# Nanobody variants against a Sphingobacterium RadC-like JAB domain protein

The target was a RadC-like JAB domain-containing protein from Sphingobacterium.

Target sequence: MKNVANNLAQNKKQMAFANELALTYKKTEILADHQYHCINSSKKVAGLLRNIWDLDDLEIRESFYLLCFSSQLNLLGFQIVAKGGLDAVVVDLRILFSTALLCKSCSIVVAHNHPSGTLKPSGADRELTTKICEAGNLFDIRLNDHIILTADSYFSFRDEGLL

Starting nanobody, numbered sequentially along the chain: EVQLVESGGGLVQPGGSLTLSCAASGFTRRFNYMAWYRQAPGKKRELVAGIYADGGTEYMDSVKGRFTISRDNAKNSVYLQMNSLRAEDTAVYYCAAISYRSGNQEEYWGQGTLVTVSS

The two are predicted to dock like this:
């Protein structure tokens, strides 16, 4: 009696499916034939970012983007990790690294914009970059660069020796 | 409401030239990417040429050296200069554009303009 009741309860739990979590790419017919490969310079990264960024928001609000790369520096995908107000954005590293890990990234680039046009990283920008780099090292995911994008230009942490 | 309107299609002899134009109306934002696609009867629609916001271009192999894509960002317009036209270039040509807005990819298509290459 008790053993049969326990087996039935276990069978219900085994038959009650948990939610399955999935990550998929958003695909479109227009971009299906595009490939970004060998993205090995800050100039190439900045060009890629302008091709996918909400260009009208560049001067209005901060956004934070993640680019995920293969070992050959081919773009696996991108994600808008956070969108903030007029001069700040809060980045959740759990969201950032969940995407990076699920894409099987070998390396990543992160980017945000400065609506003001300022090409200087803040102290908060530097602290966040350090945290991302340290967390990435634990997973063998290299942070290749942090790009600050403005309407007319960009700043590269790597080019400026801050990475 | 965003509309892409193609023009410049028509009948042309082999070896001739045409310029296709596409203008956006009802849209004040910049497009991240604009392109020309074509579809011949009974065939799948295929990319002919594309142009990115930074000016980078791409072409299908069969049109390289014959077709040139260009854009005017101030007008949100894209052009396709078609030279040395061949019978196999006969198709309906569609203007397409991508804009990223509020984290969403927005895709726009025109109605198409017919290009016929025959004697």

All structures and binding outcomes described here were predicted by computation, and none was measured.

## 1. G103I

Predicted affinity fell with G103I in CDR3. The glycine had only grazed target I80 and K83, and the isoleucine mutant could not be placed reliably on the target. A branched side chain may have lacked room there, or the loop may have needed glycine's flexibility.

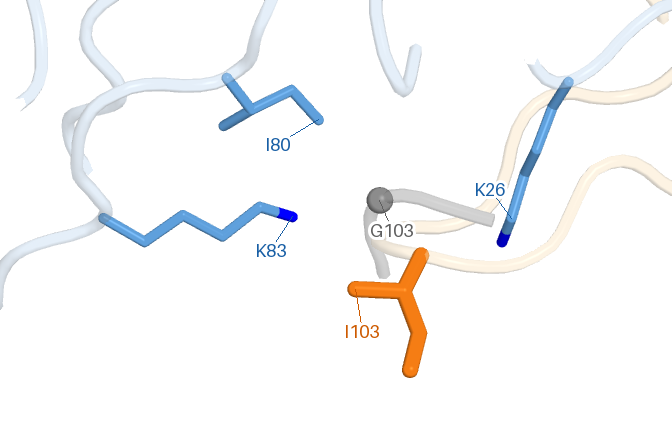
G103I beside target K26, I80 and K83, with the old side chain in gray, the new one in orange and target residues in blue. Each close-up shows one of several predicted models, with close polar atoms joined by dashes; the description keeps to bonds found in a majority of the models.

## 2. A53S+S102W

The mutant A53S+S102W had lower predicted affinity than the starting design. In CDR2, A53 had lightly touched target N51 and L55, while S102 in CDR3 had made a backbone hydrogen bond to target D54. The mutant's binding mode was uncertain, and neither substitution could be blamed alone.

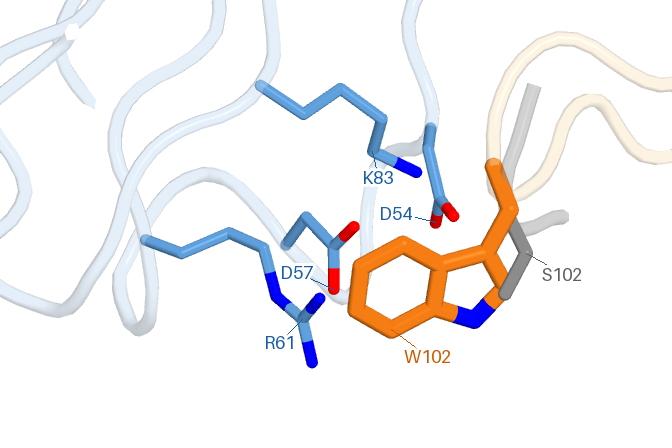
S102W, laid onto the earlier design's pose, with target D54, D57, R61 and K83.

## 3. Q105A

With Q105A in CDR3, predicted affinity rose, making this the best design so far. Alanine rested against target T28 as glutamine had, and binder S102 gained a hydrogen bond to target K83. The long polar side chain was apparently unnecessary, and trimming it may have let the loop settle more favorably.

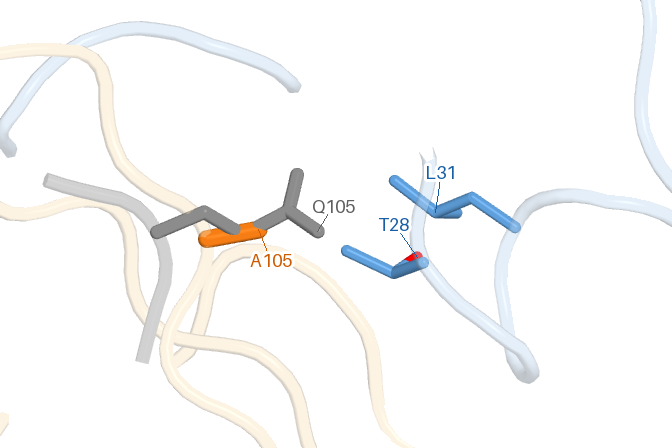
Q105A with target T28 and L31.

## 4. N32S

Predicted affinity fell sharply when N32S was made in CDR1. Asparagine had hydrogen-bonded to the target backbone at R50, N51 and W53 and lain against N51 and L55. No dependable pose emerged for the mutant. An amide can donate and accept several hydrogen bonds at once, a network that the shorter serine probably could not span.

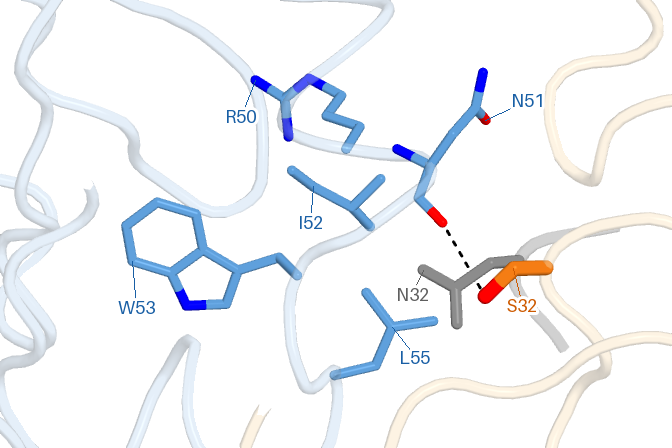
N32S with target R50, N51, I52, W53 and L55.

## 5. Y52S

Y52S in CDR2 lowered predicted affinity. Tyrosine had hydrogen-bonded to target H34 and packed against H34 and N51, both of which serine scarcely reached. Binder D54 also lost its hydrogen bond and packing with target N51, although binder Y100 gained contact there. Removing the ring likely left this patch poorly filled.

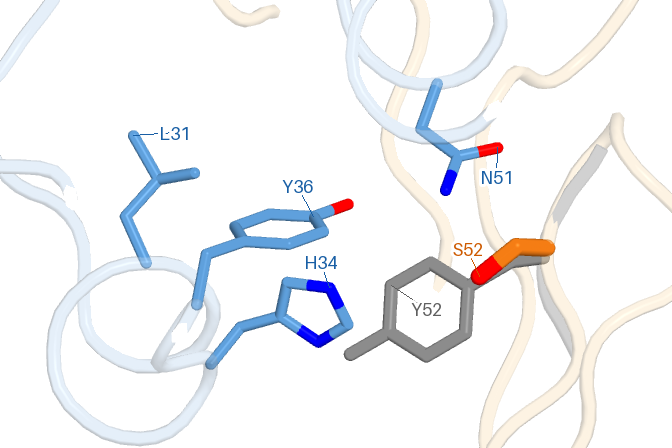
Y52S with target L31, H34, Y36 and N51.

## 6. R30H

After R30H in CDR1, predicted affinity was about the same, and the substitution was not kept. Arginine's salt bridges to target D56 and E59 disappeared, along with its hydrogen bond to the L55 backbone. Histidine still lay against target L55 and hydrogen-bonded to D56, which, with added packing by binder E58 and I98, may have compensated.

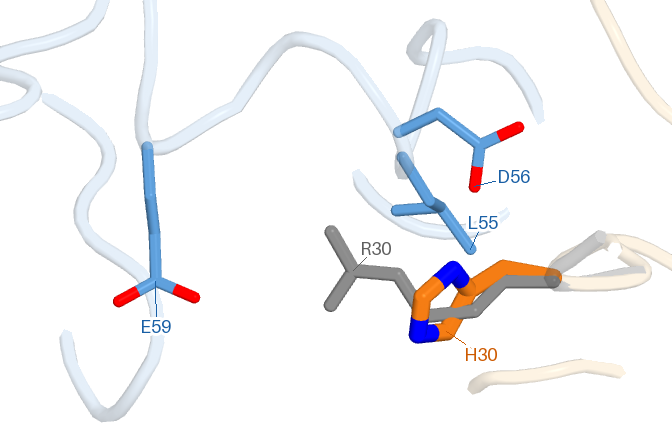
R30H with target L55, D56 and E59.

## 7. R101D

The CDR3 charge reversal R101D left predicted affinity essentially unchanged and was not carried forward. A salt bridge to target D56 gave way to a negative charge near target D54. Binder A53 and D54 lost hydrogen bonds to target N51, while binder I98 and Y100 gained packing. These mostly unfavorable changes did not explain the neutral result.

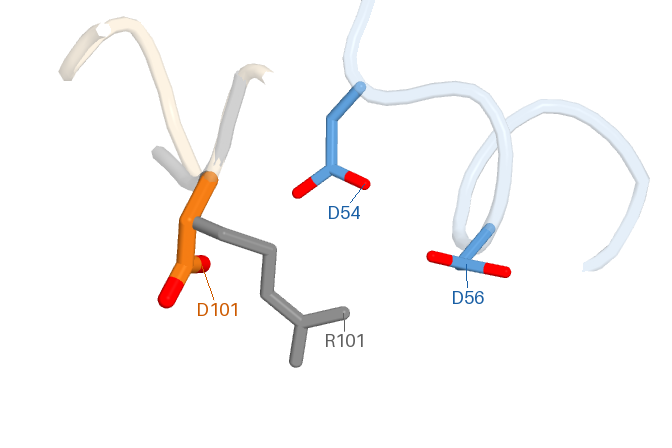
R101D with target D54 and D56.

## 8. A96V

Predicted affinity held steady with A96V at the base of CDR3, so alanine stayed. Both side chains packed against target I30. Elsewhere, binder I98 reached target L31, and binder S102 lost its backbone hydrogen bond to target D54. The site seemed to accept a slightly larger hydrophobic group without rewarding it.

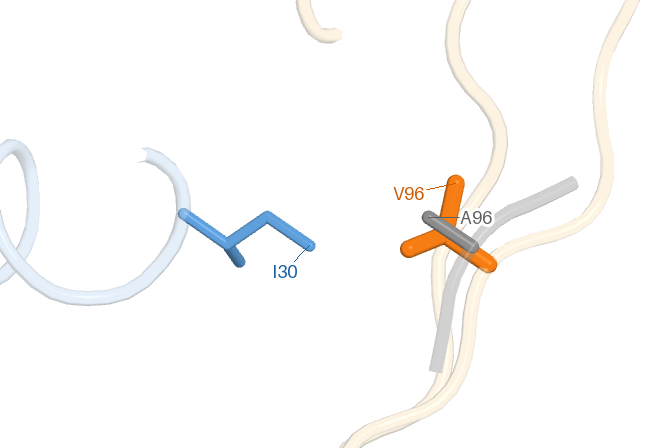
A96V with target I30.

## 9. T57I

T57I in CDR2 gave higher predicted affinity and joined Q105A in the best design so far. Neither threonine nor isoleucine made lasting contact with the target, so any effect was presumably indirect. New packing did appear elsewhere, between binder I98 and target L31 and between binder Y100 and target N51.

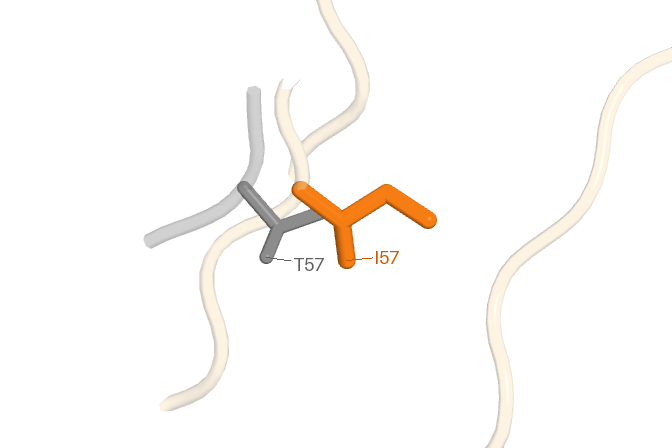
T57I, with no target residue near enough to be drawn.

## 10. Y52H+E58S

Combining Y52H+E58S in CDR2 made little difference to predicted affinity, and neither was retained. Histidine lost tyrosine's hydrogen bond to target H34 but packed against H34 and N51, while serine gave up glutamate's faint contact with H34. Binder Y37 and L47 picked up contacts with target D33. Compared with Y52S, this suggested that a ring at position 52 mattered more than the hydrogen bond.

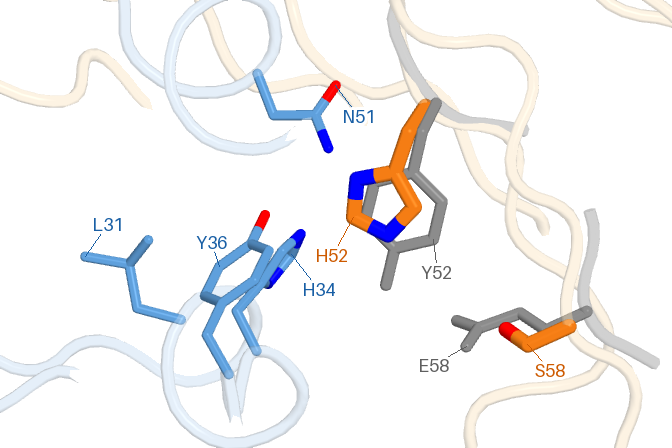
Y52H+E58S with target L31, H34, Y36 and N51.

## 11. A53N

Predicted affinity was lower for A53N in CDR2. Alanine had made a backbone hydrogen bond to target N51, whereas asparagine leaned on target L55 instead. Neighboring binder D54 lost its hydrogen bonds to target N51 and its packing against G47. The larger side chain may have pushed the loop off this target helix.

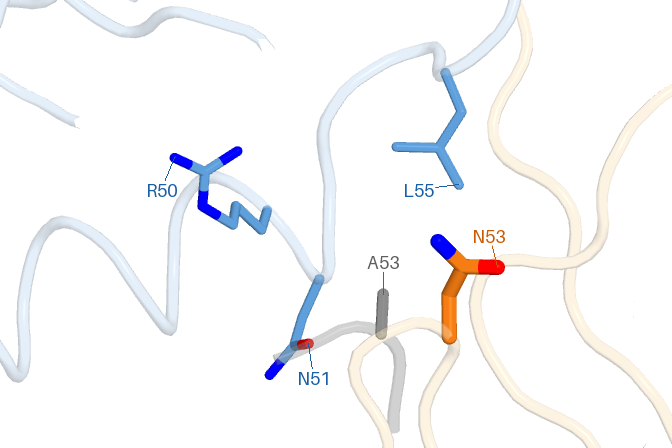
A53N with target R50, N51 and L55.

## 12. G103Y+N104Y

With G103Y+N104Y in CDR3, predicted affinity fell steeply. Glycine had skimmed target F78 and I80, and its replacement only brushed I80. At binder position 104, a hydrogen bond to target K26 vanished with no stable contact in its place. Binder E107 also lost its bond to the target I30 backbone. The result echoed G103I, although either tyrosine could have been responsible.

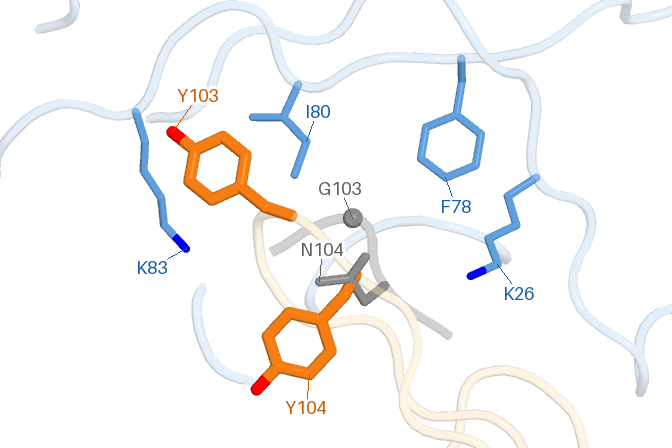
G103Y+N104Y with target K26, F78, I80 and K83.

## 13. Y100R+E107Y

The CDR3 mutant Y100R+E107Y had lower predicted affinity than the best design so far. Binder Y100 had packed against target N51, I52 and F78, while arginine met I30 and I52. Binder E107 had hydrogen-bonded to the target backbone at E29 and I30, but tyrosine merely grazed E29. Losing the aromatic packing, the backbone bonds or both could have caused the drop.

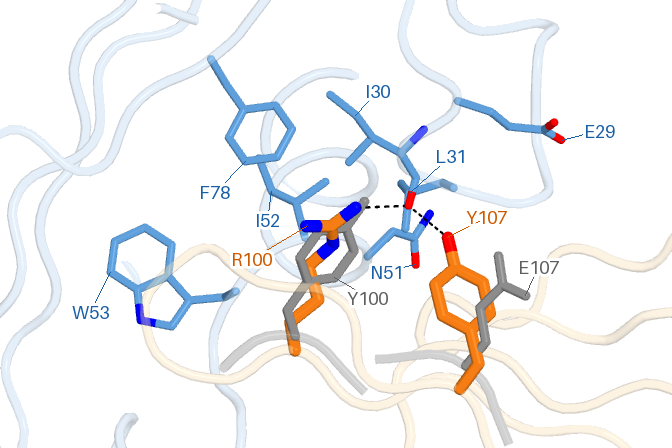
Y100R+E107Y with target E29, I30, L31, N51, I52, W53 and F78.

## 14. Y100I

Y100I, made on its own, lowered predicted affinity. Isoleucine lay against target W53 and D54, giving up tyrosine's contacts with N51, I52 and F78. Hydrophobic character alone seemed insufficient here, and a long, flat ring probably suited the surface between target I52 and F78 better.

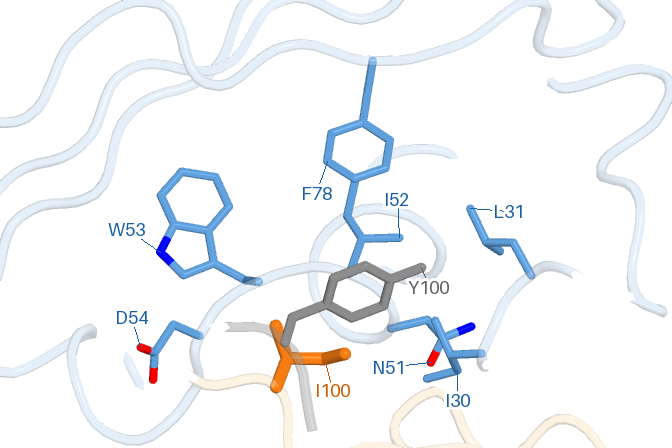
Y100I with target I30, L31, N51, I52, W53, D54 and F78.

## 15. Y33A+Y52F

Predicted affinity rose greatly with Y33A+Y52F, and both were carried forward. In CDR1, Y33 had packed against target I30, whereas alanine just touched L31. In CDR2, phenylalanine lacked the hydrogen bond to target H34 but packed against L31, H34 and N51.

The binder's framework also engaged target L31: L47 packed against it, and Y37 moved its hydrogen bond from the I30 backbone to that of L31. Binder R30 gained a salt bridge to target D56. Removing one ring and a hydroxyl may have opened a hydrophobic pocket for L31, but neither substitution was tested alone.

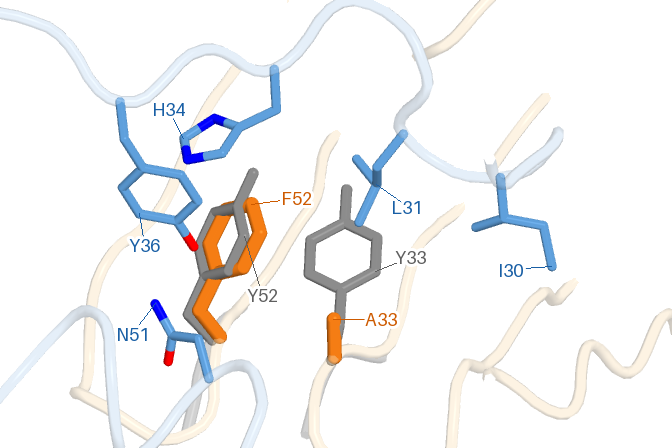
Y33A+Y52F with target I30, L31, H34, Y36 and N51.

## 16. R30E+A97Q

For R30E+A97Q, predicted affinity was far lower. Binder R30 had held target L55 and formed a salt bridge with D56, while A97 in CDR3 had hardly met target I30. The mutant could not be positioned with confidence. Repulsion between glutamate and the acidic target patch was a plausible cause, though the bulkier glutamine may also have contributed.

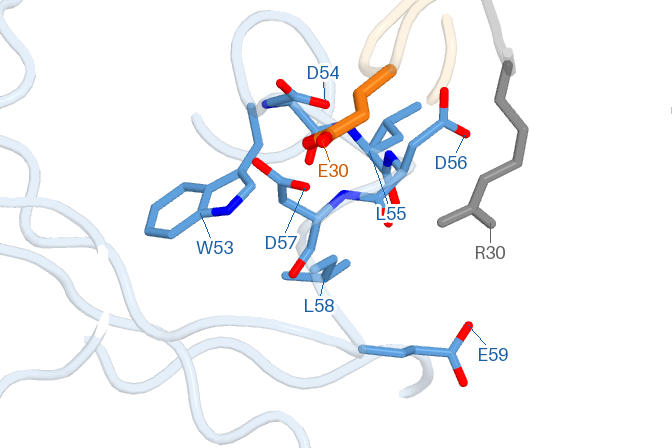
R30E, laid onto the earlier design's pose, with target residues W53 through E59.

## 17. R29K

R29K in CDR1 scarcely moved predicted affinity and was not adopted. Arginine had formed salt bridges with target D54 and D56, whereas lysine made no persistent contact. Those bridges may have been worth little, or a nearby positive charge may have been enough.

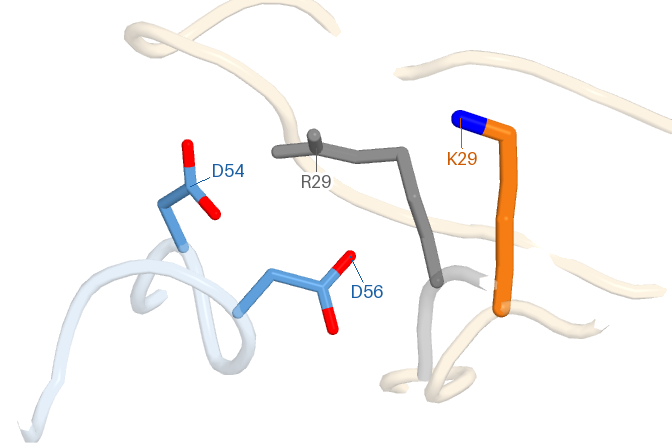
R29K with target D54 and D56.

## 18. D54S

Predicted affinity fell a long way with D54S in the binder's CDR2. Serine kept aspartate's hydrogen bonds to target N51 and its contact with G47, losing only the packing against N51. That small local change did not account for so large a drop. More distant losses may have mattered: the salt bridges from binder R29 to target D54 and binder R30 to target D56, and binder Y37's bond to the target L31 backbone.

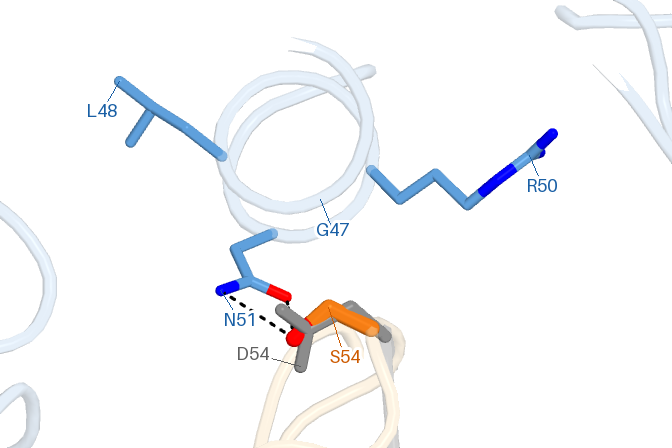
Binder D54S with target G47, L48, R50 and N51.

## The best design and what the target favors

The best design overall carried Y33A+Y52F+T57I+Q105A. Its predicted affinity was far higher than that of the starting nanobody, and its interface was modelled with confidence.

Final sequence: EVQLVESGGGLVQPGGSLTLSCAASGFTRRFNAMAWYRQAPGKKRELVAGIFADGGIEYMDSVKGRFTISRDNAKNSVYLQMNSLRAEDTAVYYCAAISYRSGNAEEYWGQGTLVTVSS

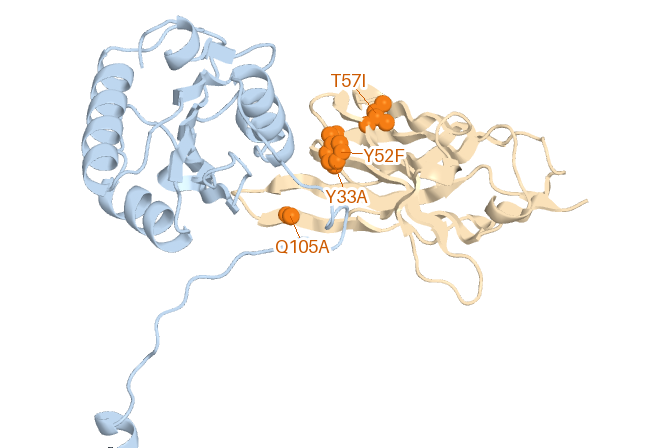
The final complex, with the target in pale blue, the binder in pale orange and side chains that differ from the start as orange spheres.

Around target N51, the predictions favored a hydrogen-bond network built from binder N32, a small A53 and D54. Aromatic rings flanked it, with binder F52 against target L31, H34 and N51, and binder Y100 against target I52 and F78. Phenylalanine at 52 paired with alanine at 33 gave the largest predicted gain.

Target I30 and L31 were best served by a largely hydrophobic surface of binder A35, Y37, L47, A96, I98 and W109, with Y37 and E107 bonding to the target backbone. Near the acidic target D54 and D56, the best design kept arginines at binder positions 29 and 30, although lysine and histidine, respectively, did about as well. Isoleucine at binder position 57 and alanine at 105 were also favored, probably for indirect reasons.

In the binder, the predictions argued against serine at 32, 52 or 54, larger residues at 53 or 103, and loss of the ring at 100. Glutamate at 30, glutamine at 97 and bulky aromatics at 102, 104 or 107 also appeared in mutants with lower predicted affinity, but only alongside a second substitution.